# Minibinder substitutions against a YybH family protein

The target is a YybH family protein from Streptosporangiaceae, possibly a single domain of it. Its site spans a helix, several strands and adjoining loops, mixing hydrophobic and charged side chains.

Target sequence: MMAEHAQSLSPVNSQVRQKALRPQDLQPLFVERVNARDLEGLEELYEPDAALHYPAGHIAQGIEEIRLVLRDFLAAEPLMTAEPVSAVLAGDLALTSGVWTMEIAGPDGRPFHATGQTAEVARRQADGTWRMIIDEPDFVRPRD

Starting binder: PLSLSKLRAYLAIIANAMRQLAAQAEENPDDDTRAKYRSLMRMYRSLKEEYERQEERERRRRR

Co-folded model of the target and the binder:
């Protein structure tokens, strides 16, 4: 018997995903979807024409490039947390910031921990939910 | 062996961690921060070499 009948519930997570009702909700949703390895769900947090500045020195422009960057990121199987710090709204735009932590199994098999700051510009959608238009997940003063 | 995607992920994550440690060391130098930086540098170099080897193999397969 195919597991399909007993597992017709496989679309449960793809049927309904919680959307960002506030701009600061984007960071916990991002982390939840990273931890769930939900690449499609991560893509839904961006507008199709958004820009993601990651890795350092690279700007992924548009959802097709963003998907590739996120796919590579998920390959390290990171376990993340995030804490929103601020959200400043101006009309349909918001500047959000937060702090995140990440743990991976390092390439030598030992745990590797990293922390950082993120900043995003989010935009209110027609349905009242929020998506990112600019994502700066490693918000560190660059060396000139 | 690590996939190219996983190697790119590790290289990106380690490089960003090194940038953060370098900034911390400029602001508040200490031996622990420098030791962590050197450890990450060694790991980064090793992964970079592996990435280059695998990328060359991929290039040859596409011929």
């Amino acid at each position: 018997m195919m597991a399909e009948h007993a597992q017709s519930l496989s679309p449960v997570n793809s049927q309904v995903r919680q959307k960002a009702l506030r701009p600061q909700d984007l960071q916990p949703l991002f982390v939840e979807r990273v931890n769930a390895r939900d690449l499609e769900g991560l893509e839904e947090l961006y507008e199709p024409d958004a820009a993601l500045h990651y890795p350092a020195g690279h700007i992924a422009q548009g959802i097709e490039e963003i998907r590739l960057v996120l796919r590579d990121f998920l390959a390290a199987e990171p376990l993340m947390t995030a804490e929103p710090v601020s959200a400043v709204l101006a009309g349909d735009l918001a500047l959000t910031s937060g702090v995140w932590t990440m743990e991976i199994a390092g390439p030598d098999g030992r745990p590797f921990h990293a922390t950082g700051q993120t900043a995003e510009v989010a935009r209110r959608q027609a349905d009242g939910t929020w998506r990112m238009i600019i994502d700066e997940p490693d918000f560190v003063r660059p060396r000139d | 062996p690590l996939s190219l995607s996983k190697l790119r992920a590790y290289l990106a994550i380690i490089a960003n961690a090194m940038r953060q440690l370098a900034a911390q060391a400029e602001e508040n130098p200490d031996d622990d921060t420098r030791a962590k930086y050197r450890s990450l540098m060694r790991m980064y170099r090793s992964l970079k070499e592996e990435y280059e080897r695998q990328e060359e193999r991929e290039r040859r397969r596409r011929r």

The 63-residue binder lays its first helix along the site, with support from its second. All structures and binding outcomes here are computed, and none is measured. Each design alters the binder of the running best, initially the starting sequence.

## Q20K

Binder Gln20, in the first helix, hydrogen-bonds to target Asp138 and the Thr115 backbone. By the model's reckoning, the Q20K variant is a stronger binder than the start, and becomes the running best. Lysine keeps the backbone bond and forms a salt bridge with Asp138, while binder Arg19 loses its own. The acid is probably better served from position 20.

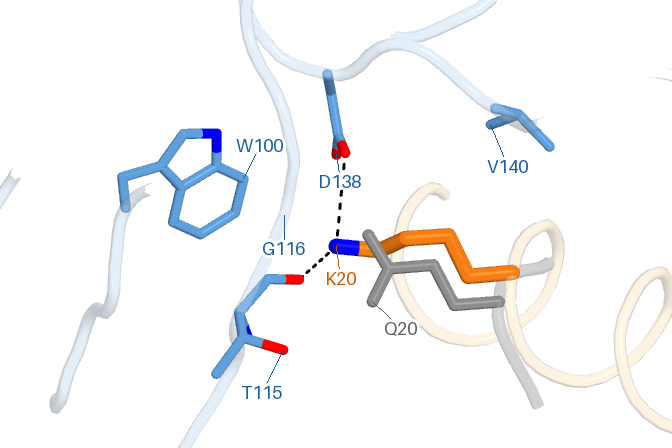
Q20K near target Thr115 and Asp138, with the old side chain gray, the new one orange and target residues blue. Throughout, dashed lines are the polar contacts of just the one model drawn; the discussion ignores those that don't recur across predictions.

## Y10N

Binder Tyr10 lies against target Ile104, Gly106 and Pro107 and hydrogen-bonds to the Ala105 backbone. Computationally, Y10N binds far less favorably than the running best. Asparagine retains the hydrogen bond and Ile104, but loses Gly106 and Pro107 as the binder shifts. The ring's broad surface seems to be what matters.

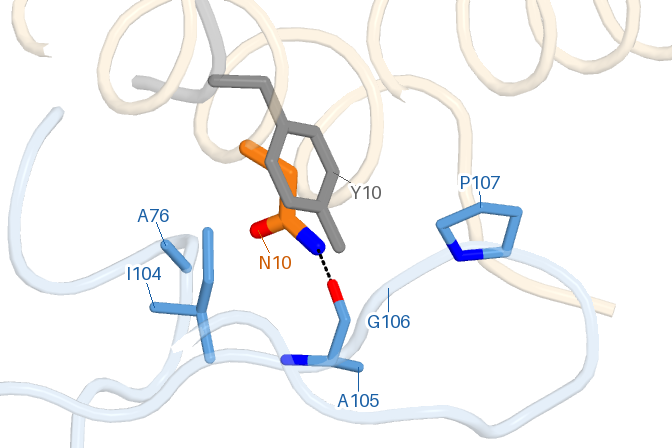
Y10N beside target Ile104, Ala105, Gly106 and Pro107.

## K6E

Binder Lys6 rests on Ala75 in the target's helix. With K6E in place, predicted binding falls steeply. The model cannot place this binder reliably, perhaps because nearby target Asp72 and Glu77 repel the added acid.

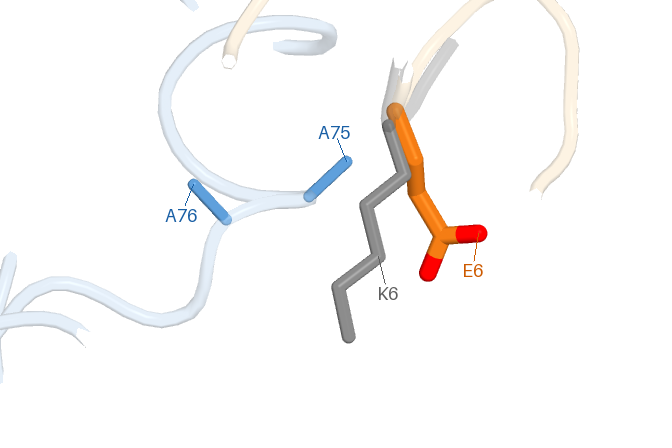
K6E overlaid on the earlier pose, near target Ala75 and Ala76.

## I14F

Binder Ile14, in the first helix, makes no lasting target contact. The I14F variant is a keeper, predicted to bind better, and becomes the running best. Phenylalanine reaches target Pro107 and Phe112, probably covering hydrophobic surface beyond isoleucine's reach.

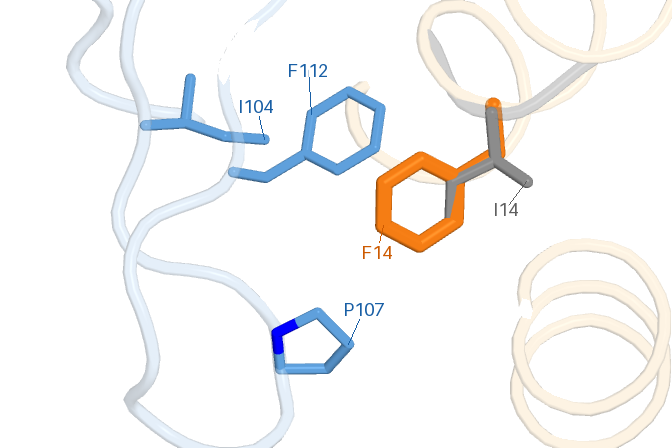
I14F with target Ile104, Pro107 and Phe112.

## K6E + A9M + Y10F + M43Q

Binder Lys6 and Ala9 meet target Ala75 and Ala76 respectively, Tyr10 covers Ile104 through Pro107, and second-helix Met43 grazes Pro107 and Asp108. The variant's modelled grip loosens greatly. No dependable arrangement emerges. K6E alone had this effect, so little can be learned about the others.

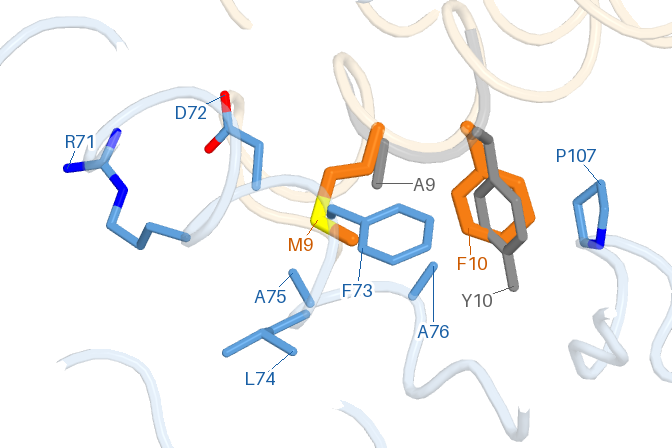
Y10F and A9M overlaid on the earlier pose, near target Arg71 through Ala76 and Pro107.

## A12G

Binder Ala12 sits against target Tyr54 and Pro55. A12G is predicted to leave complex formation essentially unaffected, and is not retained. Glycine only brushes those residues, but new hydrogen bonds link the binder's Ile13 backbone to Tyr54, and its Arg19 to the Asp138 backbone. These may offset the lost methyl group.

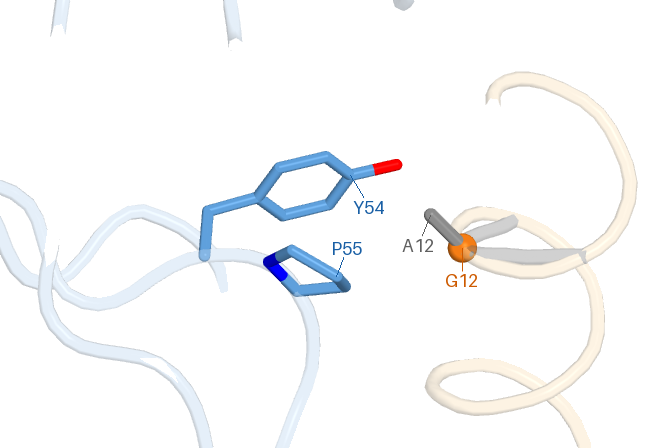
A12G beside target Tyr54 and Pro55.

## A9P

Binder Ala9 touches target Ala76. By the model's reckoning, A9P is a much weaker binder than the running best. Proline contacts Asp72, Ala75 and Ala76, while binder Ser5 loses its hydrogen bond to Asp72 and Lys6 leaves Ala75. Lacking a backbone amide hydrogen, proline probably distorts the helix.

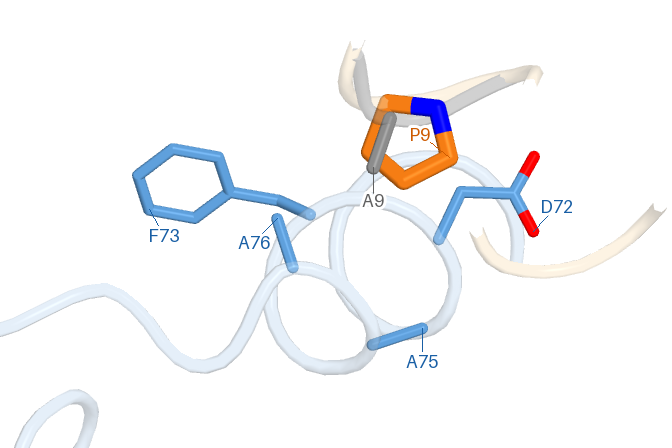
A9P with target Asp72, Phe73, Ala75 and Ala76.

## A9L + Y10I + F14L + E26Y

Binder Ala9 meets target Ala76, Tyr10 covers Ile104 through Pro107, Phe14 contacts Pro107 and Phe112, and Glu26 skims Arg143. Computationally, this combination binds far less favorably than the running best. Leu9 reaches toward target Phe73 and Met102, Ile10 and Leu14 both miss Pro107, Tyr26 finds no stable partner, and the binder moves. Added bulk at position 9 and the lost rings are plausible causes, though neither is isolated.

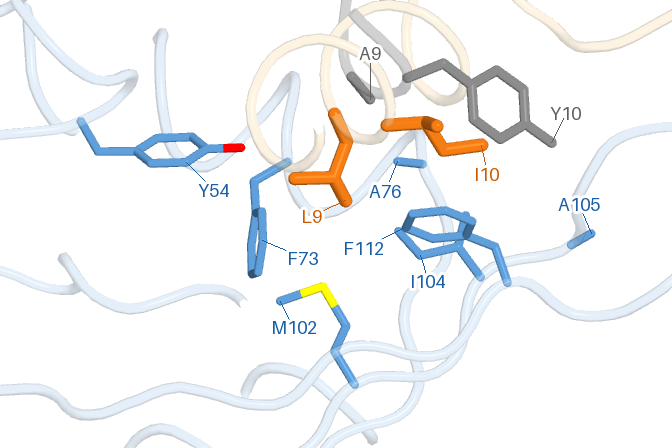
A9L and Y10I among target Phe73, Ala76, Met102, Ile104 and Phe112.

## K6L

Binder Lys6 lies on target Ala75. With K6L in place, predicted binding stays about level, and lysine remains. Leucine covers Ala75 and Ala76, the latter released by binder Ala9. Together with K6E, this suggests that avoiding negative charge here matters more than supplying positive charge.

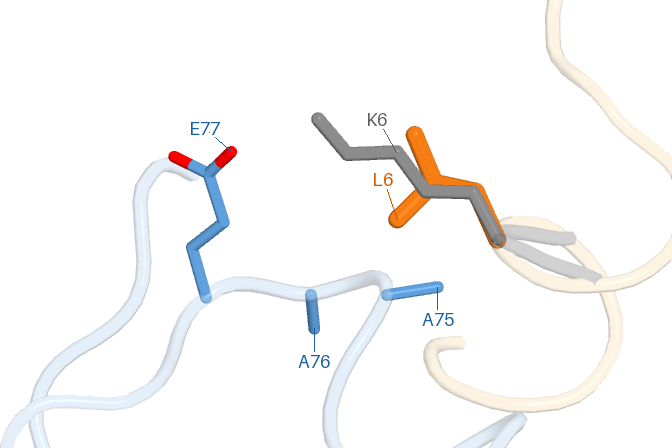
K6L near target Ala75, Ala76 and Glu77.

## Y10F + A22Q + E27A + L47F

Binder Tyr10 spans target Ile104 through Pro107, Ala22 and Glu27 graze Arg143 and Arg141 respectively, and second-helix Leu47 touches Pro107. This variant is one to drop, predicted to bind far worse. Phe10 contacts Ala76 and Ile104 but loses the Ala105 bond, Gly106 and Pro107. Phe47 keeps Pro107, binder Phe14 leaves it, and Gln22 and Ala27 hold nothing. Tyrosine's hydroxyl may help position the ring, but the other substitutions could be responsible.

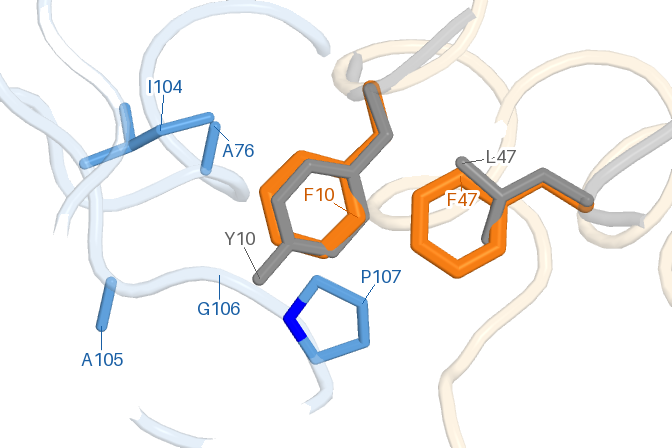
Y10F and L47F near target Ala76 and Ile104 through Pro107.

## I13V

Binder Ile13 nestles among target Phe73, Met102, Ile104 and Phe112. The modelled grip of the I13V variant loosens. Valine, one carbon smaller, keeps only Met102 and Phe112, and probably underfills this hydrophobic pocket.

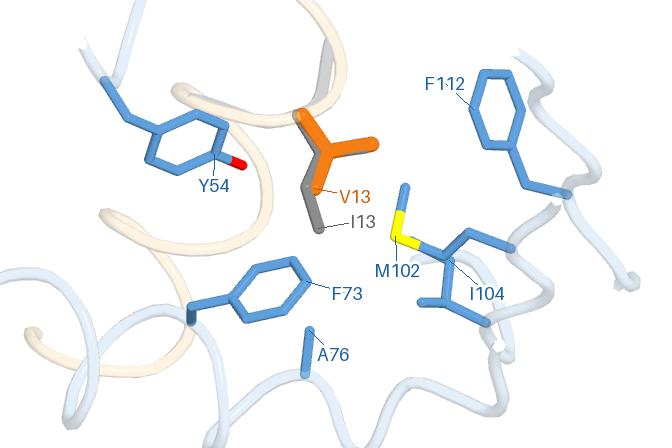
I13V among target Phe73, Met102, Ile104 and Phe112.

## L2R + A9G + A12G + R19Q

Binder Leu2, in the N-terminal loop, has no consistent target contact. Ala9 touches target Ala76, Ala12 meets Tyr54 and Pro55, and Arg19 rests on Ala56. The combination is predicted to favor complex formation and becomes the running best.

Arg2 lies against Pro107 and hydrogen-bonds to its backbone, both glycines only skim the target, and Gln19 keeps Ala56. Binder Lys6 gains a salt bridge to Glu77, Tyr10 reaches Ala76, and the Ile13 backbone bonds to Tyr54. Smaller side chains may let the helix settle closer, but A12G alone made little difference, and no single substitution can be credited.

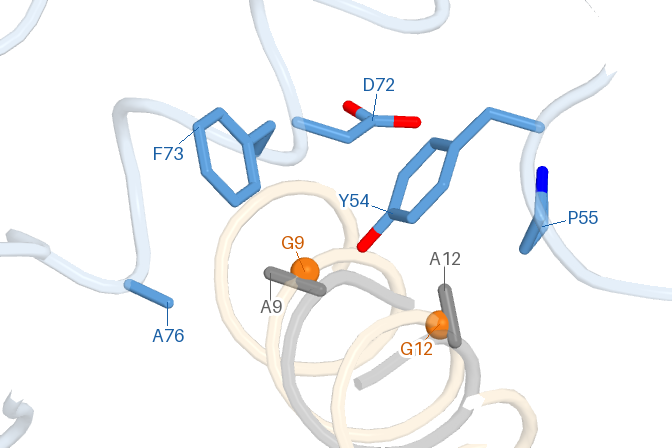
A9G and A12G facing target Tyr54, Pro55, Asp72, Phe73 and Ala76.

## L7I + E26A + N28R + R45Q

Binder Leu7 and Glu26 in the first helix, Asn28 in the connecting loop and Arg45 in the second helix all lack persistent target contacts. By the model's reckoning, this variant is a far weaker binder than the running best. Its placement becomes uncertain. The contacts offer no explanation, though the binder's own fold might be disturbed.

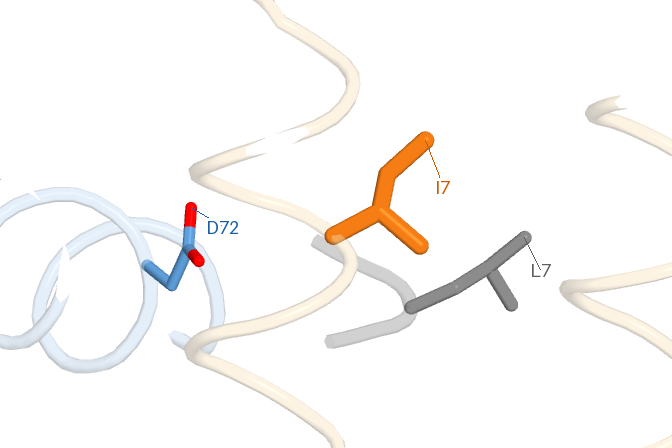
L7I overlaid on the earlier pose, near target Asp72.

## K48E

Binder Lys48, in the second helix, has no regular partner on the target. Computationally, K48E binds far less favorably than the running best. The model finds no convincing docking position, and interface contacts do not explain why.

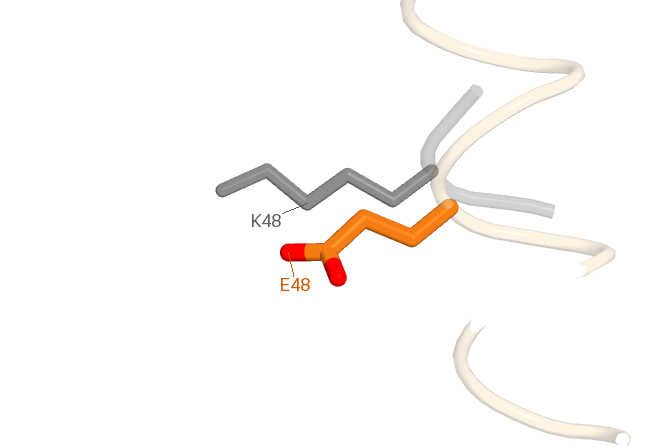
K48E overlaid on the earlier pose, with no target residue close enough to draw.

## S5L + R8N + I13Y + K20Y

Binder Ser5 hydrogen-bonds to target Asp72, and Arg8 forms a salt bridge with it, close to the like-charged Arg71. Ile13 fills the hydrophobic pocket, and Lys20 holds Thr115 and Asp138. With these substitutions in place, predicted binding falls sharply. No reliable complex results. Lost polar anchors or an overfilled pocket could each account for this.

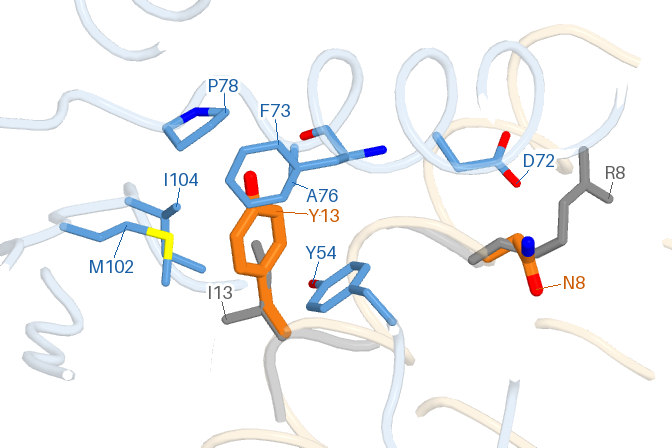
I13Y and R8N overlaid on the earlier pose, near target Asp72, Phe73, Met102 and Ile104.

## M43E

Binder Met43 leans on target Pro107. The M43E variant brings no clear predicted gain or loss, so methionine stays. Glutamate trades Pro107 for a salt bridge to target Arg110, while binder Lys20 gains Val140 and Tyr10 loses its Ala105 bond. These changes may roughly cancel.

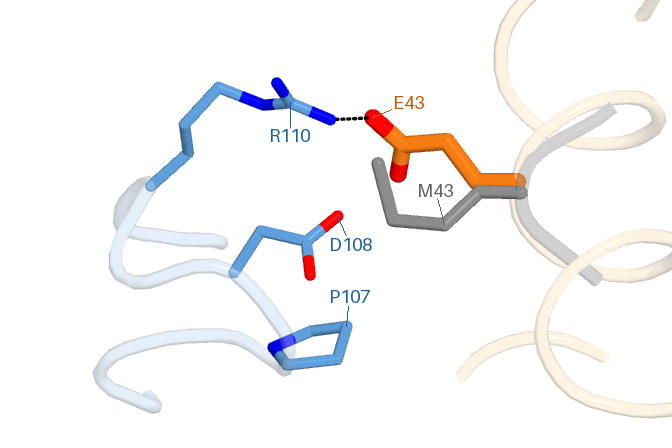
M43E near target Pro107, Asp108 and Arg110.

## R38N

Binder Arg38, in the second helix, does not steadily engage the target. The modelled grip of R38N neither tightens nor loosens appreciably, and arginine stays. Asparagine also finds no partner, consistent with a position outside the interface.

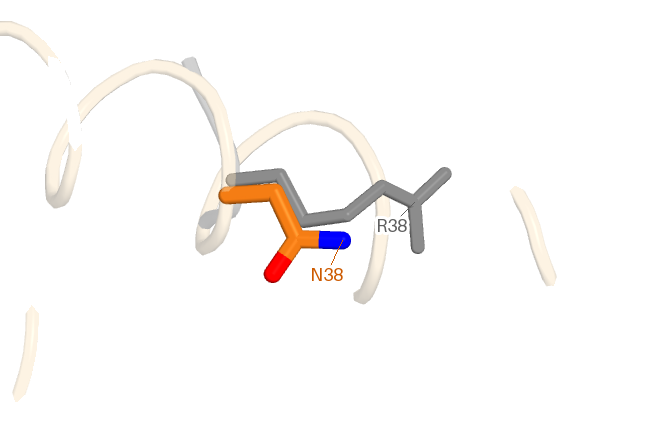
R38N, with no target residue close enough to draw.

## The overall best and what the target wants

The overall best carries L2R + A9G + A12G + I14F + R19Q + Q20K. It is predicted to bind far better than the start, through a confidently modelled interface.

Final binder: PRSLSKLRGYLGIFANAMQKLAAQAEENPDDDTRAKYRSLMRMYRSLKEEYERQEERERRRRR

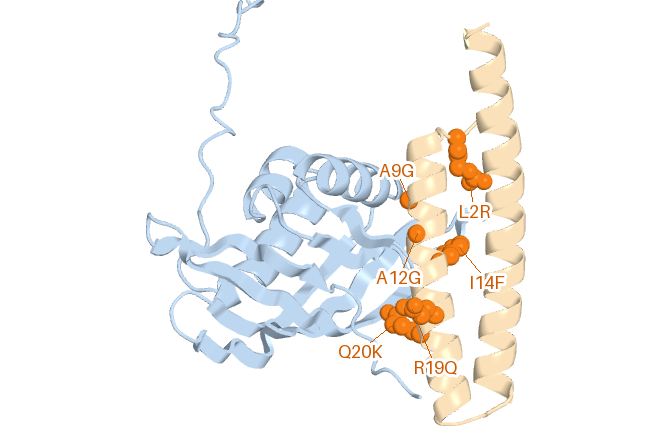
The final complex, with the target pale blue, the binder pale orange and side chains that differ from the start as orange spheres.

The predictions favor a hydrophobic center on the binder's first helix: Ile13 filling the pocket of target Phe73, Met102, Ile104 and Phe112, Tyr10 covering Ile104 through Pro107, and Phe14 reaching Pro107 and Phe112. Binder Leu40, Met43 and Leu47 border this patch, although position 43 tolerates glutamate.

Polar anchors flank the center. Lysine is favored over glutamine at position 20, joining binder Asn16 at target Asp138, while Ser5 and Arg8 engage Asp72. Small residues suit positions 9 and 12, and position 6 accepts lysine or leucine. Arg2, Gln19 and the two glycines improve predicted binding as a set, with their individual shares unknown.

The predictions argue against glutamate at 6 or 48, proline at 9, and smaller side chains at 10 or 13. Bulk at 9 is suspect, though tested only in combinations. A position without target contacts is not necessarily free to change.